# Reviewing a nanobody against an archaeal ArsR-type helix-turn-helix protein

The site on this archaeal HTH arsR-type domain-containing protein poses a mixed chemical problem. Its helices and loops are rich in glutamate and aspartate, with lysines, arginines and aliphatic side chains interspersed. A binder must cover the nonpolar surface without stripping water from charges it cannot pair. The effects on binding described here, like the structures, come from a prediction model and are not laboratory measurements.

Target sequence: MEEETNLVKFFGDNPFVRILDSLIDNIGEDYSKKEIQELAGISKASLFSHWAKLEGLNLVKVTRVFGKTKLFTLNTKSQLIKDILKFEARMIEETIPKETISVKA

Starting nanobody: QVQLVESGGGLVQAGGSLRLSCAASGSISSKDTMGWYRQAPGKQRELVAAIPPLDFILYADSVKGRFTISRDNAKNTVYLQMNSLKPGDTAVYYCNLVRRKSMYQSNYWGQGTQVTVSS

Folding the sequences together gives this model.
């Protein structure tokens, strides 16, 4: 019984969210930009246009460098990433049937 | 197909401790996030603690410093050590497993275990 991730439910299905979901799916692993593009299922242009925002918000960090190729991972030390992951966990409680949430009288 | 079985609930006096266990069976991945939620009568189910597959752990503010989540990957088991229990911790505690893939996820829930903290 699959459903959309909470990021998709709340923010929509767009390249920025696809990049985040892909990195969260593979938390702790590092990838090149090309590998992230492939994981997210987005165009090279879309990756390029959103990458500065990912770096500027401290959502990714460099782990290794091989010549001109950098590998990136989700920056789990970022408070914004911690808040995003906490949001993901809290949205599970929002899918509980309204009867159990609102019945207290 | 994932099955979750909680254990370790019961009656305890305020200030006491309990340790909850959740054993996961079936098709389990080291990338799955496991966690504990609780629901008191007439209240919504709320996050208590979650442990992603890495060194990042999430706690509700109300339990920080008192509860500790841990995971034994070899046994596919997650634990919740609950210390300094208060009557307000009384609830049914549910184990949860979240499996993510791309823009989709699946949630698996245990049947719950009752924790009752008496004055």
């Amino acid at each position: 019984m699959e459903e959309e991730t909470n990021l998709v439910k709340f923010f929509g299905d767009n390249p920025f969210v696809r990049i985040l979901d892909s990195l969260i799916d593979n938390i702790g692993e590092d990838y090149s930009k090309k590998e992230i593009q492939e994981l997210a299922g987005i165009s090279k242009a879309s990756l390029f246009s959103h990458w500065a925002k990912l770096e500027g918000l401290n959502l990714v960090k460099v782990t290794r460098v091989f010549g001109k190729t950098k590998l990136f991972t989700l920056n789990t030390k970022s408070q914004l990433i911690k808040d995003i992951l906490k949001f993901e966990a809290r949205m599970i409680e929002e899918t509980i049937p309204k009867e159990t949430i609102s019945v207290k009288a | 197909q994932v099955q979750l079985v909680e254990s370790g609930g019961g009656l305890v006096q305020a200030g006491g401790s309990l340790r909850l266990s959740c054993a996961a069976s079936g098709s389990i991945s080291s990338k799955d996030t496991m966690g504990w939620y609780r629901q008191a009568p007439g209240k919504q189910r709320e996050l208590v603690a979650a442990i992603p597959p890495l060194d990042f752990i999430l706690y509700a503010d109300s339990v920080k410093g008192r509860f500790t989540i841990s995971r034994d990957n070899a046994k596919n088991t997650v634990y919740l050590q609950m210390n300094s229990l208060k009557p307000g911790d009384t609830a049914v505690y549910y184990c949860n497993l979240v499996r993510r893939k791309s823009m989709y996820q699946s949630n698996y829930w245990g049947q719950g275990t009752q924790v009752t903290v008496s004055s």

Numbering is sequential along each chain and follows no antibody scheme. All edits are in the nanobody, and each step is made on and compared with the running best.

## Step 1: p.Leu54Gly

Leu54, in CDR2, rests against the target's Ile27. Removing its side chain leaves predicted affinity about level, and the start remains the running best. Gly54 has no steady contact, and the binder's Arg100 loses its packing on target Thr5. The leucine's contact appears dispensable in this pose.

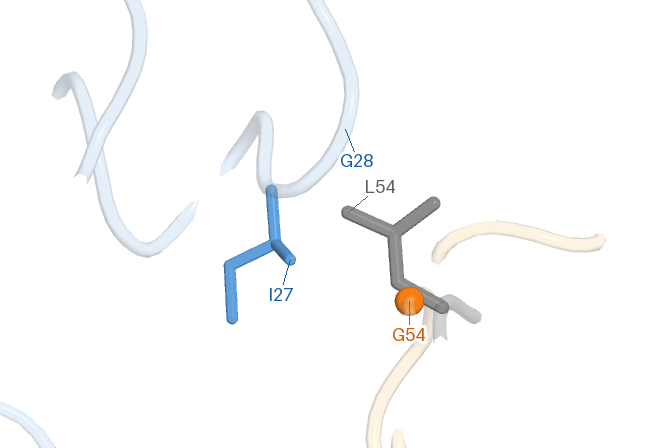
Close-up of p.Leu54Gly near target Ile27 and Gly28, with the old side chain gray, the new one orange and target residues blue. Here and below, any dashes link polar atoms that lie close in one sampled model; the text counts only contacts that most of the models share.

## Step 2: p.Asn96Asp and p.Arg100Lys

In CDR3, Asn96 grazes the target's Ile92, while Arg100 lies against Thr5 and Ile24 and forms salt bridges with Asp21, Asp25 and Glu88. The pair comes out behind in the prediction and is dropped. Asp96 stays marginal. Lys100 keeps the packing but loses the bridge to Asp25, a plausible cost, although this step cannot separate the edits.

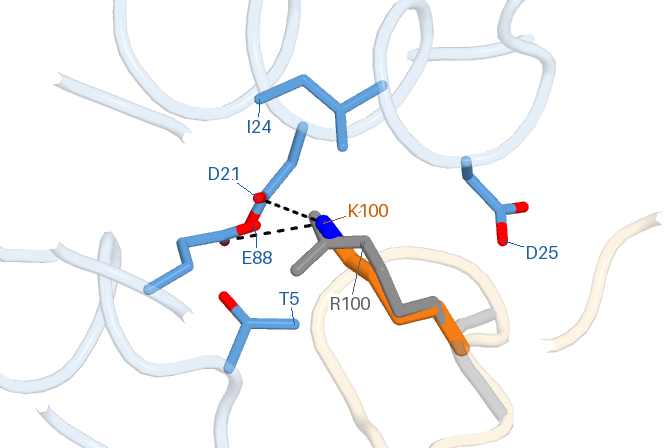
Position 100 with p.Arg100Lys, beside target Asp21, Asp25 and Glu88.

## Step 3: p.Arg100Lys

Here the arginine bridging target Asp21, Asp25 and Glu88 is the only residue changed. Predicted affinity falls, so Arg100 stays. Lysine pairs with Asp21 and Glu88 but merely leans on Asp25. Positive charge alone seems insufficient: arginine's broad guanidinium group can donate hydrogen bonds across a wider span than lysine's compact ammonium group.

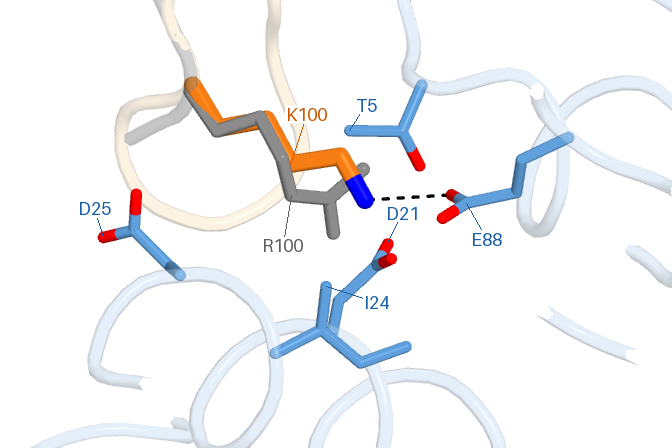
The p.Arg100Lys edit among target Thr5, Asp21, Ile24, Asp25 and Glu88.

## Step 4: p.Arg100Lys and p.Ser106Asp

The same replacement in the acidic cluster is combined with an edit to CDR3's Ser106, which brushes target Met1 and Glu2. This design underperforms in silico and is set aside. Lys100 again lacks the Asp25 bridge, and Asp106 puts a negative charge near Glu2. Repulsion may contribute, but the lysine is already unfavorable by itself.

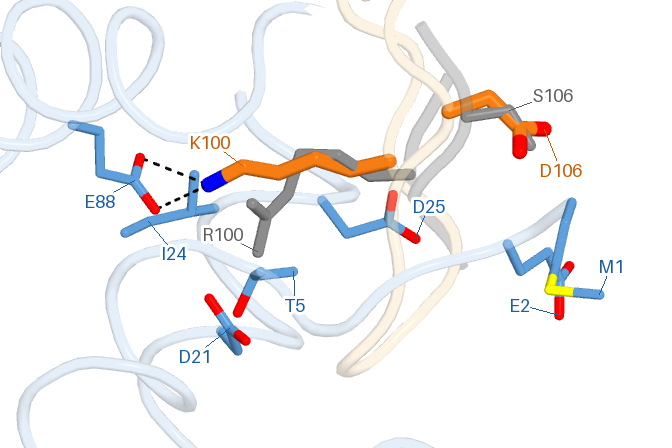
The p.Arg100Lys and p.Ser106Asp edits, with target Glu2, Asp21, Asp25 and Glu88.

## Step 5: p.Ile57Thr and p.Tyr104Leu

Ile57 in CDR2 has no steady target contact, whereas Tyr104 in CDR3 lies along the target's Glu2, Glu3 and Glu4. The edited design comes out ahead in the prediction and becomes the running best. Thr57 also stays clear of the target, and Leu104 only skims Glu2 through Thr5. These contacts do not explain the gain, and neither edit can be credited separately.

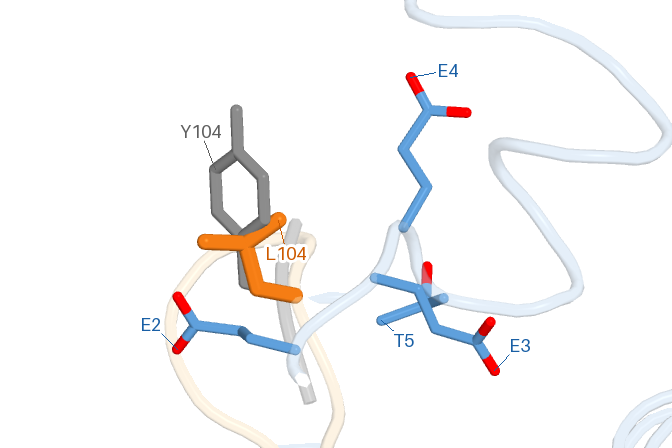
The p.Tyr104Leu edit alongside target Glu2, Glu3, Glu4 and Thr5.

## Step 6: p.Arg100Leu and p.Lys101Gln

Arg100 holds its salt bridges in the acidic cluster, and neighboring Lys101 hardly reaches target Asp25. With both replaced, the design is far less likely to bind, by the model, and is discarded. Leu100 touches Ile24 and Asp25 but cannot form salt bridges. Gln101 gains a backbone hydrogen bond to Asp25 as the binder's Ser102 loses its own. Unpaired carboxylates are the likeliest cost, consistent with the lysine result, though the glutamine's share is unknown.

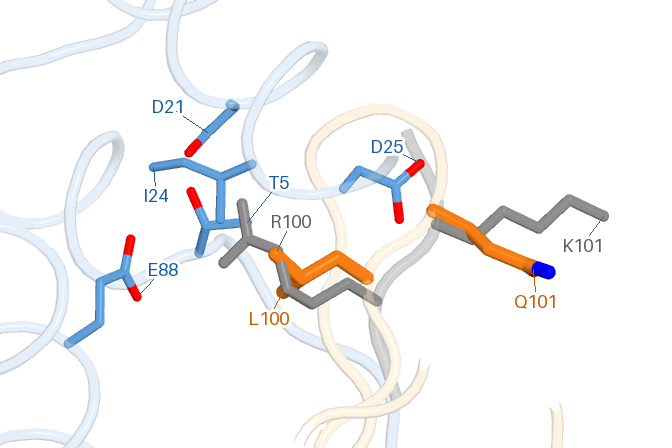
The p.Arg100Leu and p.Lys101Gln edits near target Asp21, Ile24, Asp25 and Glu88.

## Step 7: p.Phe56Leu and p.Asn107Gln

Phe56 in CDR2 sits on target Leu85, and Asn107 in CDR3 makes only glancing contact with Met1, Glu3 and Ile92. Predicted affinity rises sharply, and both edits join the running best. Leu56 fits against Lys82, Leu85 and Lys86, while Gln107 hydrogen-bonds to Glu3 and Thr95.

The pose also shifts. The binder's Tyr37 gives up its hydrogen bond to the Ala89 backbone and reaches target Ile96. Its Leu47 moves from Ala89 to Glu93, Pro52 settles on Ala89, and Leu54 leaves Ile27. A smaller hydrophobe and a longer amide may together permit better seating along the helix.

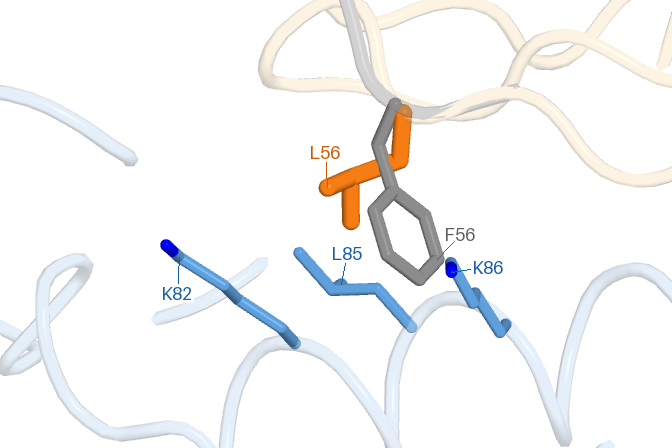
The p.Phe56Leu edit at target Lys82, Leu85 and Lys86, with the old binder overlaid on the new pose.

## Step 8: p.Leu56Lys and p.Ser106Asn

Leu56 covers target Lys82, Leu85 and Lys86, and Ser106 remains at the fringe of Met1 and Glu2. The variant comes out behind in the prediction and is not kept. Asn106 gains packing and a backbone-directed hydrogen bond at Glu2, but Lys56 loses Leu85 while staying against the target lysines. Trading a hydrophobic contact for like-charged neighbors probably hurts, though that edit is not isolated.

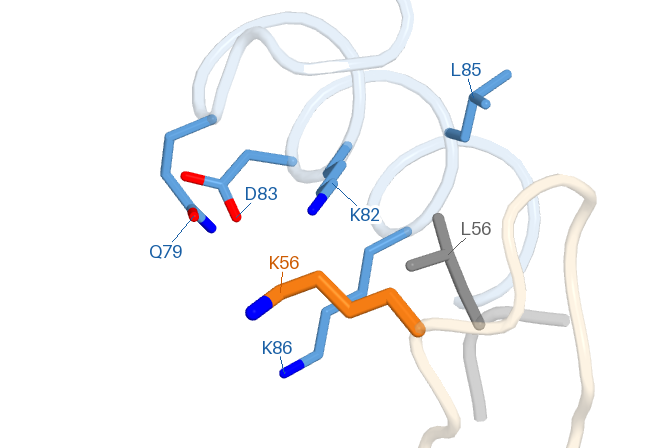
The p.Leu56Lys edit facing target Lys82, Leu85 and Lys86.

## Step 9: p.Ser106Thr

This edit adds a methyl group to the serine that brushes target Met1 and Glu2. The model sees little difference, so serine stays. Thr106 is equally peripheral, and the binder's Gln105 loses a hydrogen bond to the Glu4 backbone. The methyl apparently finds nothing useful to cover.

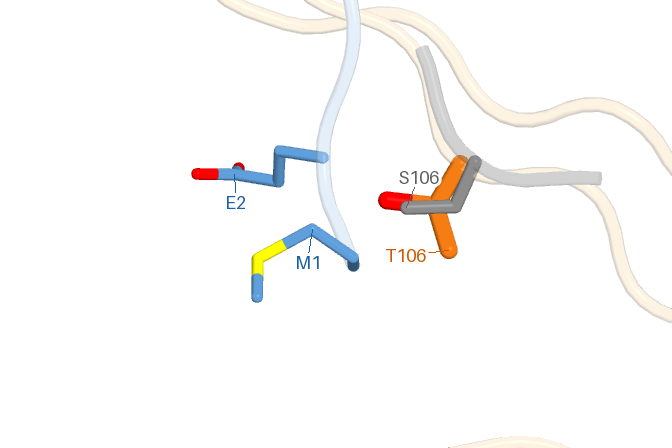
The p.Ser106Thr edit next to target Met1 and Glu2.

## Step 10: p.Lys31Ser and p.Met103Asn

Lys31 in CDR1 skims target Asp25, Asn26 and Ile27. Met103 in CDR3 lies on Arg18 and Asp21 and shares a main-chain hydrogen bond with Thr5. Predicted affinity holds roughly steady, and the running best is unchanged. Ser31 rests on Asp25, while Asn103 retains the main-chain bond without the packing. Either both side chains matter little, or the edits offset each other.

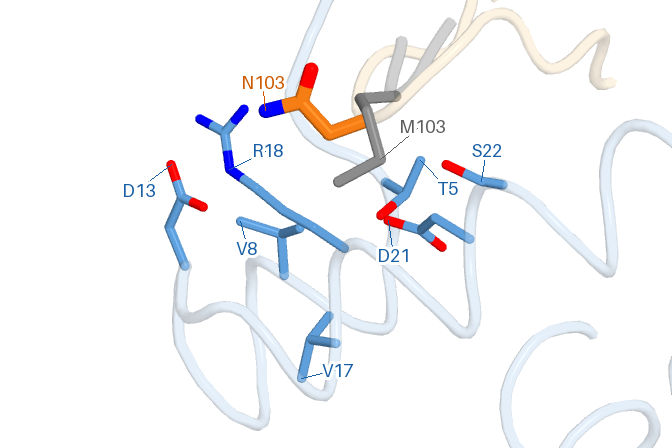
The p.Met103Asn edit near target Thr5, Arg18 and Asp21.

## Step 11: p.Lys101Gly

Lys101 in CDR3 makes only slight contact with target Asp25. The glycine variant outperforms in silico and takes over as the running best. Gly101 is just as marginal, but the binder's Met103 gains target Ala40 and loses its main-chain bond with Thr5. Glycine allows backbone angles that other residues resist, so the benefit may come from letting the loop settle differently.

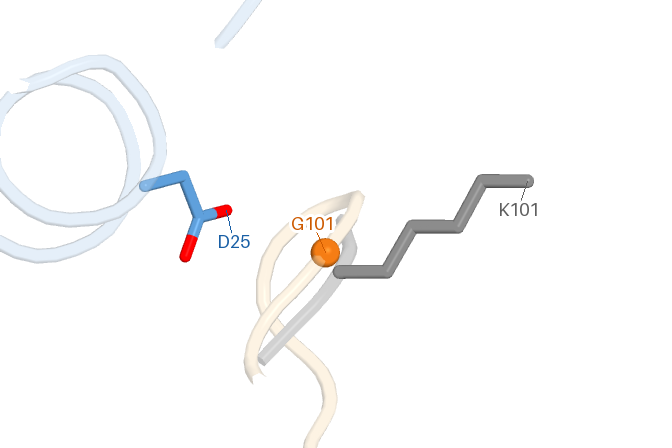
The p.Lys101Gly edit beside target Asp25.

## Step 12: p.Leu104Phe and p.Gln105Asn

In CDR3, Leu104 touches target Glu2. Gln105 runs along Glu3, Glu4 and Thr5, pairs its backbone with that of Glu3, and hydrogen-bonds to Asn6. Predicted affinity falls steeply, and neither edit is retained. Phe104 adds contact with Glu3. Asn105 keeps the backbone pairing and Thr5 but loses the Asn6 bond and the remaining packing. The shorter amide may lack reach, although the restored aromatic ring could share the blame.

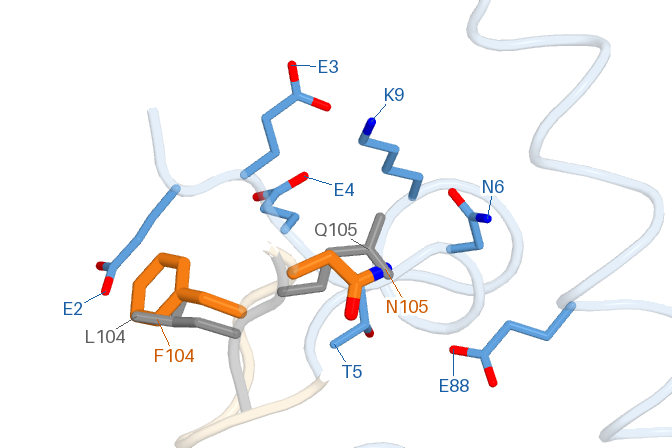
The p.Leu104Phe and p.Gln105Asn edits along target Glu2 through Asn6.

## Step 13: p.Gln105Lys

Gln105, lying along target Glu3 to Thr5 and bonded to Asn6, is now changed alone. The design is less likely to bind, by the model, so glutamine stays. Lys105 preserves most local contacts, apart from Glu4, but the pose shifts. The binder's Tyr37 leaves target Ile92, Glu93 and Ile96 for Met91 and the Ala89 backbone. The cost may lie in that altered seating, despite lysine's apparent suitability for an acidic stretch.

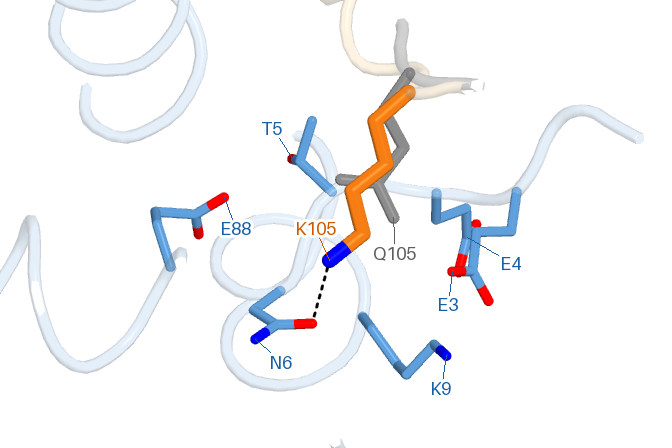
The p.Gln105Lys edit with target Glu3, Glu4, Thr5 and Asn6.

## Step 14: p.Pro52Asn and p.Thr57Ser

Both positions are in CDR2, where Pro52 sits on target Ala89 and Thr57 has no steady contact. The pair lands far behind in the prediction and is dropped. Asn52 only grazes Ile27 and Leu85, and Ser57 remains uninvolved. The binder's Leu54 trades Leu85 for Ile27, Leu56 loses Lys82, and Tyr37 loses target Ile96. Proline may brace the loop as well as cover Ala89, but a contribution from Ser57 cannot be excluded.

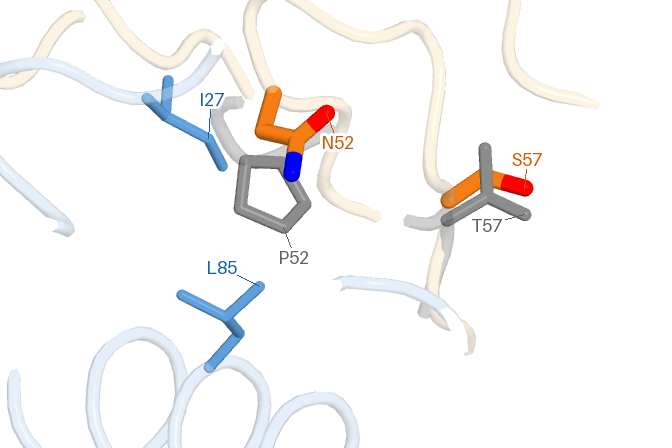
The p.Pro52Asn and p.Thr57Ser edits near target Ile27 and Leu85, with the old binder superposed on the new pose.

## Step 15: p.Leu58Asn and p.Val98Ile

Leu58 in CDR2 spans target Lys86, Ala89 and Arg90, and Val98 in CDR3 touches Ile92. This combination underperforms in silico, leaving the running best in place. Ile98 keeps Ile92, but Asn58 only brushes Glu93, and the binder's Tyr37 loses Ile92 and Glu93. Lost nonpolar coverage of the helix is a likely cause, though the extra bulk at position 98 is not tested separately.

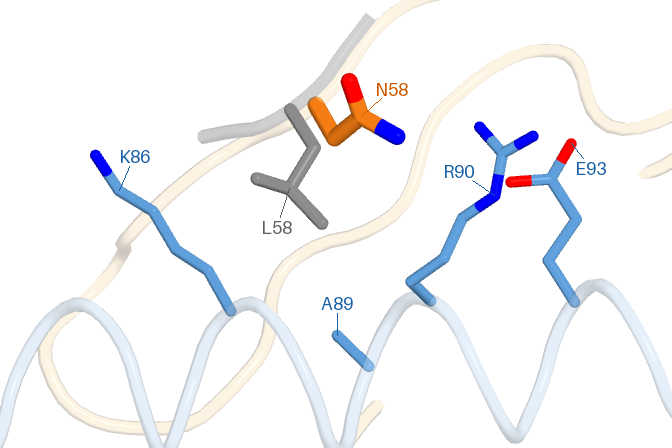
The p.Leu58Asn edit opposite target Lys86, Ala89, Arg90 and Glu93.

## Step 16: p.Lys31Arg and p.Ser106Thr

Lys31 lightly touches target Asp25 through Ile27, as Ser106 does Met1 and Glu2. Predicted affinity is essentially unchanged, and the edits are not adopted. Arg31 lies on Asn26, hydrogen-bonds to the Ile27 backbone and forms a salt bridge with Glu29, while Thr106 stays peripheral. Such bonds at the rim may only just repay the cost of displacing water.

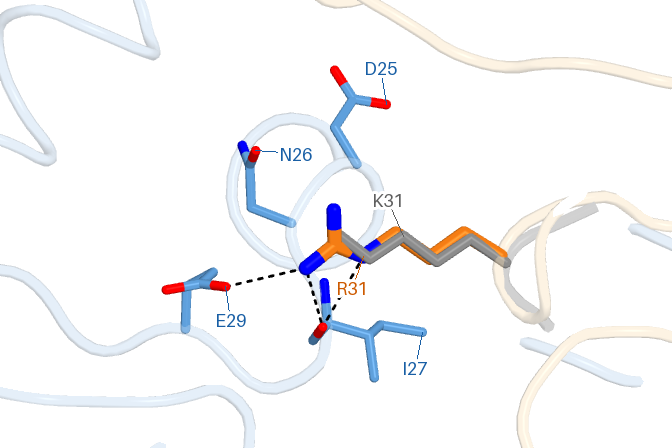
The p.Lys31Arg edit near target Asn26, Ile27 and Glu29.

## The resulting design

The overall best is the design from step 11, carrying p.Phe56Leu, p.Ile57Thr, p.Lys101Gly, p.Tyr104Leu and p.Asn107Gln. It comes out far ahead of the start in the prediction, with a confidently modelled interface.

Final nanobody: QVQLVESGGGLVQAGGSLRLSCAASGSISSKDTMGWYRQAPGKQRELVAAIPPLDLTLYADSVKGRFTISRDNAKNTVYLQMNSLKPGDTAVYYCNLVRRGSMLQSQYWGQGTQVTVSS

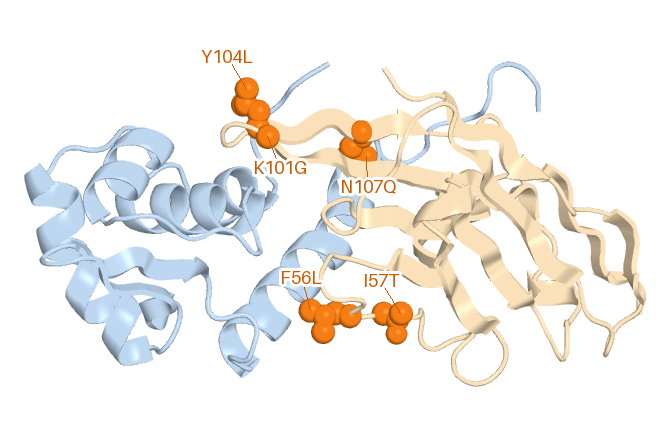
The whole final complex, with the target pale blue, the binder pale orange and side chains that differ from the start as orange spheres.

## What this target wants from a binder

The predictions favor arginine at binder position 100, bridging target Asp21, Asp25 and Glu88, with glycine beside it at 101. They also favor nonpolar coverage of the target surface from Lys82 to Ile96. Leu56, Leu58 and Pro52 supply it from CDR2, joined by Val98 and the framework's Tyr37, Leu47 and Trp109. The evidence for those CDR2 positions comes from paired edits.

Toward the target's acidic N-terminus, the preferred binder has neutral side chains: Gln105 bonded to Glu3 and Asn6, Leu104 at Glu2, and Gln107 reaching across to Thr95. Binder positions 31 and 103 appear more tolerant, as does threonine at 106.

The predictions argue against lysine at binder positions 100 and 105. Less directly, they discourage leucine at 100, aspartate at 106, polar replacements at 52, 56 and 58, and phenylalanine at 104 combined with asparagine at 105. An added polar contact at the rim does not by itself raise predicted affinity, so each edit is best judged by whether it preserves the arginine's salt bridges and the seating along the helix.